# Reading an antibody's interface with a DsrE family protein

The starting design is an antibody Fv modelled against a bacterial DsrE family protein, lying across two helices and their neighbouring loops.

Target sequence: MCANAELPPFRLSRVPKILVHMTSGPESPTRAALGFLVAKAAVEEGHEVVLFLAGDSVQLLRDSVLDSLVGLGTGSLRESYDAVVASGARIYASGMSSKARGLGEEDLDDKPVELAMPNKLVQLALESDRVLTY

Starting design: VH: EVQLVESGGGLIQPGGSLRLSCAASGFTLSSYIMSWVRQAPGKGLEWVSVIFLSGITYYADSVKGRFTISRDNSKNTLYLQMNSLRAEDTAVYYCARGFYAPLMGVWGQGTTVTVSS VL: DIQLTQSPSFLSASVGDRVTITCRASQGIGYALAWYQQKPGKAPKLLIYAAKRLLSGVPSRFSGSGSGTEFTLTISSLQPEDFATYYCLHVSNSITFGLGTKVEIK

The two are predicted to dock like this:
């Protein structure tokens, strides 16, 4: 007779997590727009999404860029950004990259973006199931 | 014209089963996040279930294990299978199309489910 | 789980009044909050997403503010068509409605 331990039935349900790491800004409009478009697609697929903007990609957080940037075949940056924001996805931006490019309160005040340092990016990468970089 | 039409509501006894349908027109249902939301008489809105483009589904704790959301893409129709119905499931059931990731921008007019002896 | 607490539950107002409705989240939700309007016998309508982004076609007298745990819907000058129930909604890995605020005539 095999001894059977009675264990409570418990299953952890794990939502796939994707980090979208962005480095392309308005100098590369298709790649920049693709970053937010892919994040939108991942949210629409039911995945947990977090974004980290570094380098030139922090420039995308200016309203003038958000409202005007369109990549070839991507649709508007604003459309994808609004969808990502509406989903509740966490958006981080490099504090160093933002300071270097003069992003201030007027750019960030009304945006759901948290400034962070490189160690946060490494932490997010280690916590994610996949990392995509644009 | 984008439209959602729910059907399949009615009067059912506790413990019974019922399947709600939501026929979509003017758009491809599988290209959008779809939800069921209910409202008990005189009460607020309660999210019931969502299906994502991938087919991943989520449920409110109050219905988990009893309700199943599904879709038939060939018929452009969303379903809610409701089993082991209880009196507290009495509500108007709305289907809704996602606007931006599961926010609901387009709603049907609802179908009424009454669970009573 | 995140809970949303709306206040007040009922609000009596006259046409032309400024109306303020509050929604409080049980923990920080950033800007992941939406506002819906529902008239009797009708399906809800989305007004505001991301706490303050007005949906196209919604009158400019509606505005949203707040972040974190405290959010406000404001109607700057109440119109006859604005008498309705207003719900806040949190959207992330879950979907949670507030219990609603009914705005009534006087």

Every structure and binding outcome here is computed, not measured. Binder residues carry HC (heavy chain) or LC (light chain), and unprefixed residues are the target's. Numbering is sequential along each chain.

HC I33, F52, L53 and S54 gather around target E44, E45 and G46, with HC A101 against V43 and HC Y58 against V15. On the other helix, HC Y100 rests on D82, A83 and A86, while LC R53 forms a salt bridge with D82. LC Y31 and K52 meet the stretch from D109 to P112. Each step mutates the reference, the best design so far.

## 1. HC Y58N and LC S92T

Q: What is the net effect on binding of HC Y58N with LC S92T?

A: Essentially none is predicted, so the starting design remains the reference. Asparagine gives up the tyrosine's packing on V15, threonine only grazes S87 as serine does, and the pose shifts. The V15 contact appears dispensable in this setting.

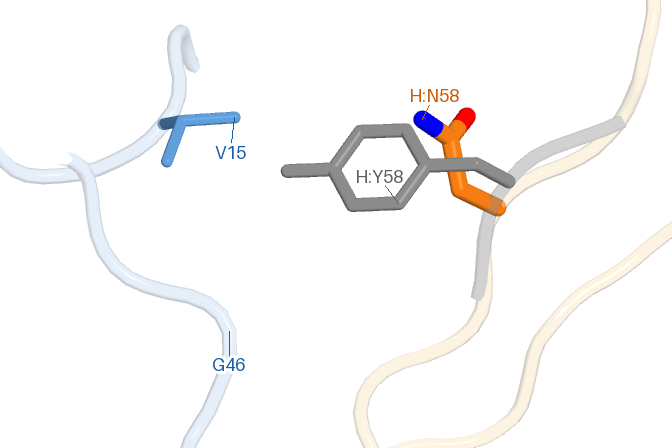
HC Y58N beside target V15 and G46, with the old side chain gray, the new one orange and target residues blue. In every panel, a dashed line is a polar contact in that particular model; only those that persist from model to model count as bonds in the text.

## 2. HC I33T and LC Y31Q

Q: Does the variant with HC I33T and LC Y31Q bind less well than the reference?

A: No, it is predicted to bind better, and both mutations are kept. The smaller threonine eases away from E44. Glutamine hydrogen-bonds to the backbone of D110, where tyrosine uses that of D109, and keeps the packing on P112 but not K111. The pose shifts, HC Y58 gains a hydrogen bond to the G46 backbone, and LC V91 settles against S87. Neither mutation can be credited alone.

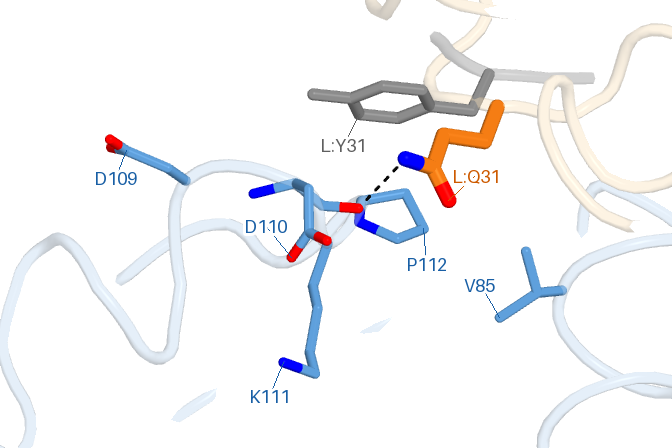
LC Y31Q with target D109, D110, K111 and P112.

## 3. LC G30L

Q: Does LC G30L make the association less stable?

A: No, the modelled association becomes far more stable, and this variant is the new reference. Glycine only brushes P112, whereas leucine lies against R90, probably using the hydrocarbon part of arginine's long side chain as a packing surface. Nearby, LC A50 gains contact with A86, and LC K52 adds a hydrogen bond to the D110 backbone.

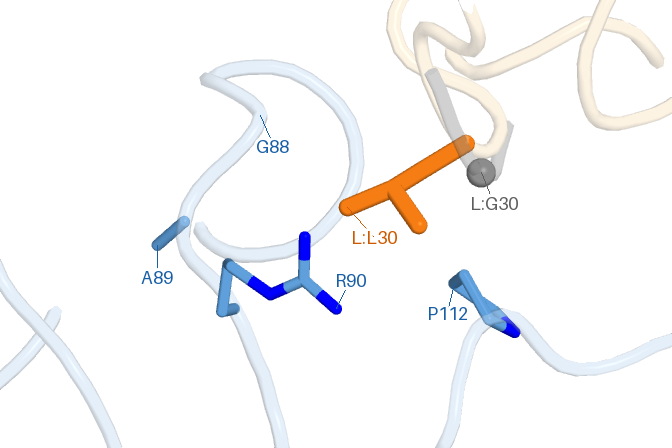
LC G30L near target G88, A89, R90 and P112.

## 4. HC F52S and HC Y58M

Q: Would you call HC F52S with HC Y58M a favourable change?

A: No, the prediction is unfavourable, and the reference stands. Serine hydrogen-bonds to the E45 backbone but cannot span E44 to G46 as the ring does. Methionine holds neither V15 nor G46. HC L53 also loses its backbone bond to E44, and HC S54 rearranges its bonding to E45. The new polar contacts seem a poor trade for two aromatic rings.

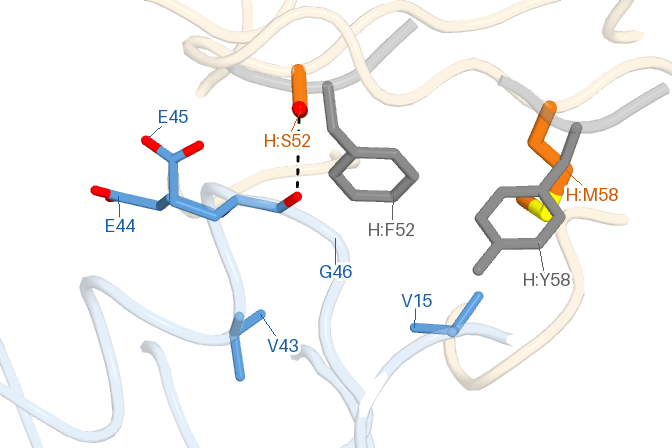
HC F52S and Y58M with target V15, E44, E45 and G46.

## 5. HC T33I and HC F52E

Q: Do HC T33I and HC F52E together favour binding or disfavour it?

A: They strongly disfavour predicted binding and are dropped. No reliable pose emerges, so new contacts cannot be read. Isoleucine restores the starting residue, while glutamate replaces a ring lying on the acidic E44 and E45. Charge repulsion is a plausible cause, though untested on its own.

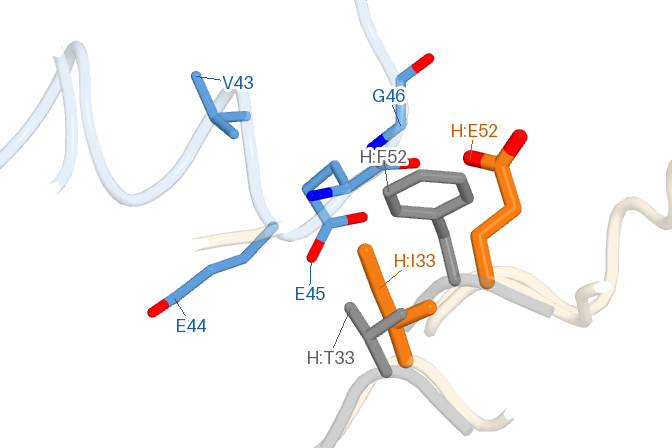
HC F52E and T33I laid onto the earlier design's pose, near target V43 to G46.

## 6. HC S54R and HC Y58L

Q: What is the net effect of altering the reference with HC S54R and HC Y58L?

A: A net loss in computed binding, so neither is kept. Arginine forms a salt bridge with E45 but forfeits serine's hydrogen bond to that residue's backbone. Leucine loses the tyrosine's hold on V15 and G46, and the pose moves. The added charge pair apparently cannot cover those costs.

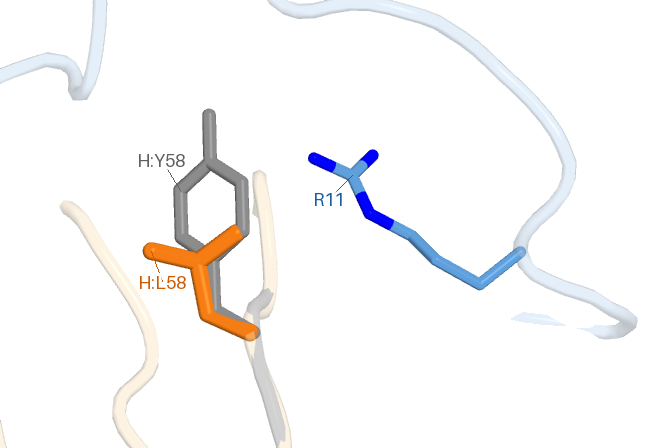
HC Y58L near target R11, with the old binder laid onto the new pose.

## 7. HC L53Y and HC L103I

Q: Does the variant carrying HC L53Y and HC L103I bind less well?

A: Yes, weaker binding is expected, and the reference stays. Tyrosine touches both E44 and E45 but lacks leucine's backbone-to-backbone hydrogen bond with E44. Isoleucine makes firmer contact with A86, while LC V91 leaves S87. The lost backbone bond may matter more than the added packing.

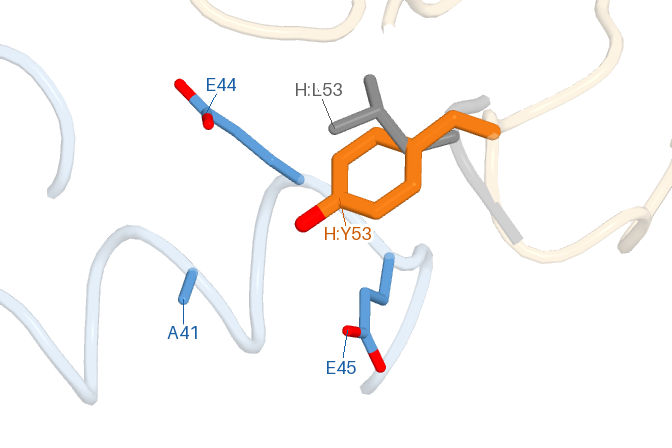
HC L53Y with target A41, E44 and E45.

## 8. LC L30W and LC A32V

Q: Do LC L30W and LC A32V make the complex less stable?

A: Yes, predicted stability falls, and both are set aside. Tryptophan keeps R90 and adds P112, and valine presses on G88, which alanine only skims. In the shifted pose, HC P102 and L103 gain packing on S87 and A86 respectively. However, LC Q31 slides from P112 toward D110, LC A50 leaves A86, and LC K52 loses its bond to the D110 backbone. The extra bulk may displace a better arrangement.

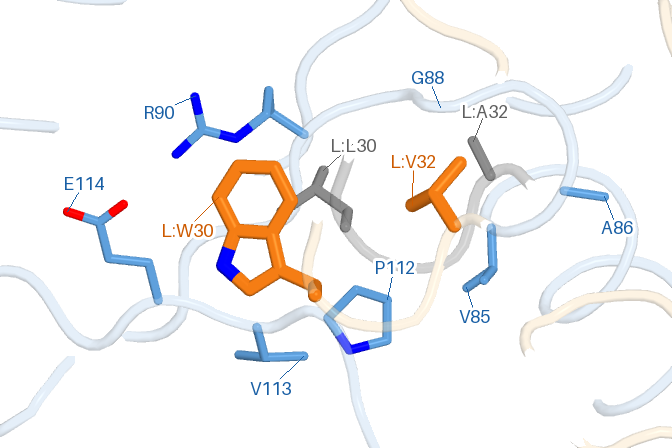
LC L30W and A32V with target A86, G88, R90 and P112.

## 9. HC I56Q and LC R53H

Q: Could you say whether HC I56Q with LC R53H is favourable for binding?

A: It is computed to be very unfavourable, and the reference is unchanged. The variant cannot be placed with confidence. In the reference, the isoleucine only skirts E45 to H47, whereas the arginine packs and pairs with D82. Histidine is shorter and mostly neutral, so losing that salt bridge is a reasonable suspicion.

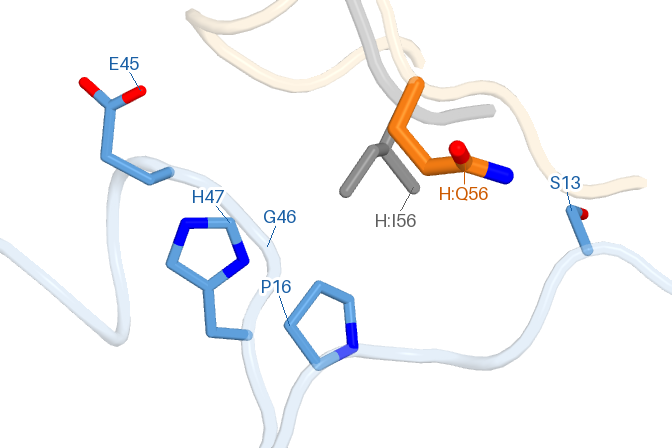
HC I56Q laid onto the earlier design's pose, near target E45, G46 and H47.

## 10. HC F52H and HC S54Y

Q: Is binding favoured or disfavoured by HC F52H with HC S54Y?

A: Heavily disfavoured in the model, so neither carries forward. Histidine retains E45 and G46 but loses E44. Tyrosine rests on E45 without serine's hydrogen bond to its backbone. Across the interface, LC A50 loses A86 and LC K52 loses its bond to the D110 backbone, suggesting that a local misfit spreads.

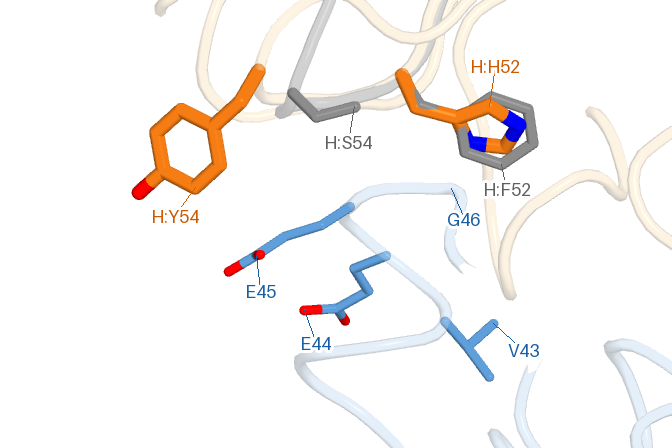
HC F52H and S54Y beside target V43 to G46.

## 11. HC L53R

Q: What is the net effect on binding when the reference takes HC L53R?

A: A predicted net loss, so leucine stays. Arginine forms salt bridges with both E44 and E45, yet leucine's packing and backbone bond with E44 disappear. Tyrosine in step 7 loses the same bond. Backbone fit seems worth more here than charge pairing, which carries a cost in displaced water.

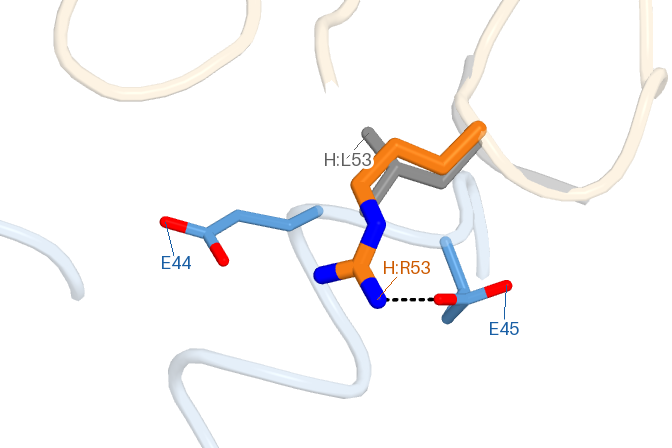
HC L53R with target E44 and E45.

## 12. HC F52Y and HC S54G

Q: With HC F52Y and HC S54G, does the design bind less well than the reference?

A: Yes, less well by prediction, and both are discarded. Tyrosine covers the same residues as phenylalanine. Glycine bonds to E45 through its own backbone, but gives up serine's packing and its bond to the target backbone. LC A50 also loses A86. The contacts point toward the missing serine, although the added hydroxyl cannot be ruled out.

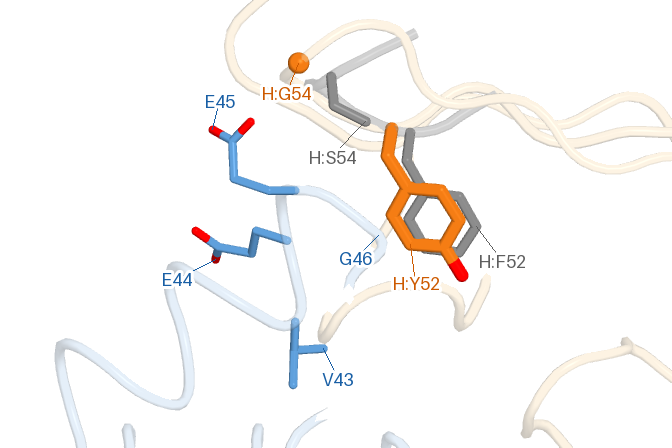
HC F52Y and S54G beside target V43 to G46.

## 13. HC I56Q and LC R53S

Q: Do HC I56Q and LC R53S destabilise the association?

A: Yes, it is modelled as far less stable, and the reference holds. Serine makes no lasting contact, so the D82 salt bridge is gone. Glutamine remains marginal near E45, and the pose shifts. This supports the suspicion from step 9, but both steps include HC I56Q, so neither isolates the arginine.

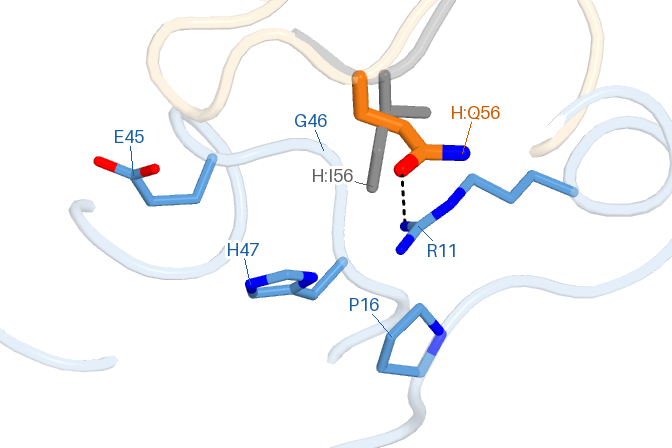
HC I56Q with target R11, P16, E45, G46 and H47.

## 14. LC A50F

Q: Is LC A50F a favourable change for binding?

A: No, it is predicted to be highly unfavourable, and alanine is retained. Its methyl group sits against V85 and A86. The variant yields no trustworthy pose, so a clash is only an inference, but there is probably no room for a ring so near the helix.

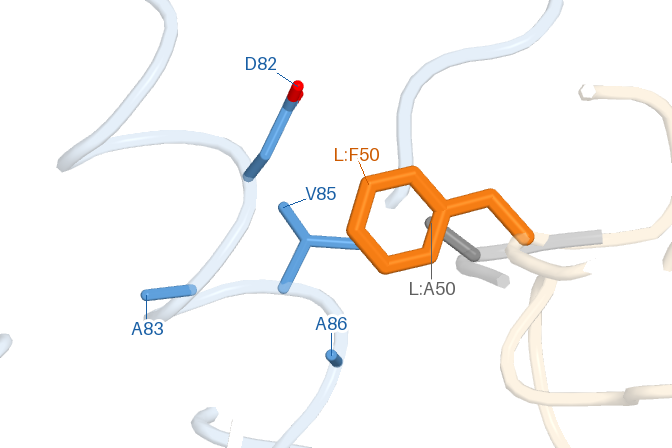
LC A50F near target D82, A83, V85 and A86.

## 15. HC A101V

Q: Does HC A101V favour binding or disfavour it?

A: It sharply disfavours computed binding and is not adopted. Valine adds V43 to alanine's contact with E44. Meanwhile, HC L53 loses both its packing and its backbone bond with E44, and HC S54 stops packing against E45. The branched side chain seems to prop that neighbouring loop away from the target.

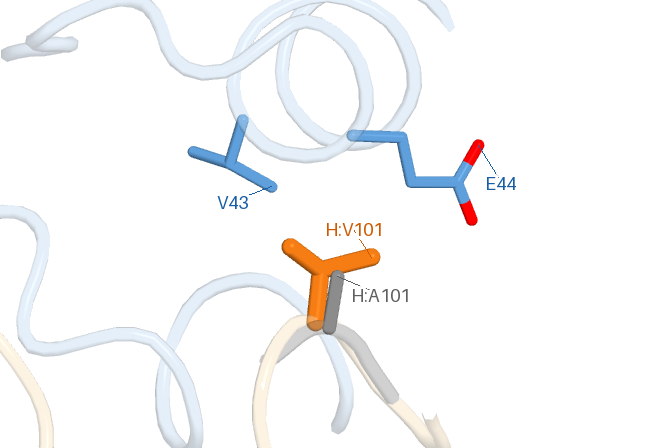
HC A101V near target V43 and E44, with the old binder laid onto the new pose.

## 16. LC V91S and LC S92G

Q: What net effect do LC V91S and LC S92G have on binding?

A: A net gain is predicted, and this variant becomes the reference. LC S91 exchanges valine's packing on S87 for a hydrogen bond to the A86 backbone, while LC G92 stays at the fringe. As the pose adjusts, LC R53 packs against R78, and HC Y100 releases E79 and A86. The new bond may explain the gain, perhaps aided by glycine's flexibility, but the two effects are not separated.

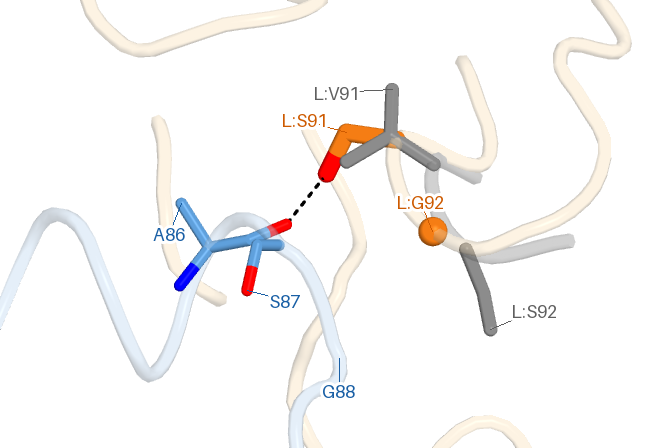
LC V91S and S92G with target A86, S87 and G88.

## The resulting design

The best design overall comes from step 16. It carries HC I33T and LC G30L, Y31Q, V91S and S92G, has a confidently modelled interface, and is predicted to bind far better than the start.

Final design: VH: EVQLVESGGGLIQPGGSLRLSCAASGFTLSSYTMSWVRQAPGKGLEWVSVIFLSGITYYADSVKGRFTISRDNSKNTLYLQMNSLRAEDTAVYYCARGFYAPLMGVWGQGTTVTVSS VL: DIQLTQSPSFLSASVGDRVTITCRASQGILQALAWYQQKPGKAPKLLIYAAKRLLSGVPSRFSGSGSGTEFTLTISSLQPEDFATYYCLHSGNSITFGLGTKVEIK

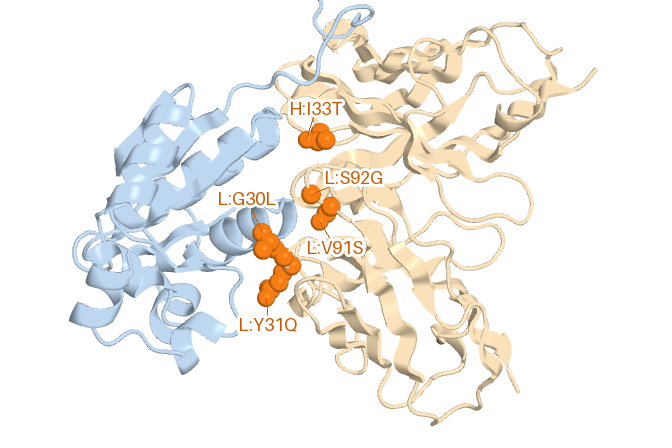
The whole final complex, with the target pale blue, the binder pale orange and side chains that differ from the start as orange spheres.

## What this target wants

Around E44 to G46, the predictions favour close packing and hydrogen bonds to the target backbone: the phenyl ring of HC F52, leucine at HC 53, and the small hydroxyl side chain of HC S54. Although this patch is acidic, neither variant that offers it an arginine improves predicted binding.

On the light chain, they favour a medium-sized hydrophobic residue at LC 30 against R90, the one gain traced to a single mutation. Polar LC Q31 and S91 reach the backbones of D110 and A86, though each arrives with a partner mutation. Positive LC K52 and R53 pair with D110 and D82. The lysine is never varied, and the case for the arginine rests on double mutants.

Where the binder lies close to the helices, at HC A101 and LC A50, the predictions favour staying small. They argue against bulk there, probably against an acid at HC 52, and against new side-chain contacts that cost the backbone hydrogen bonds to E44 and E45.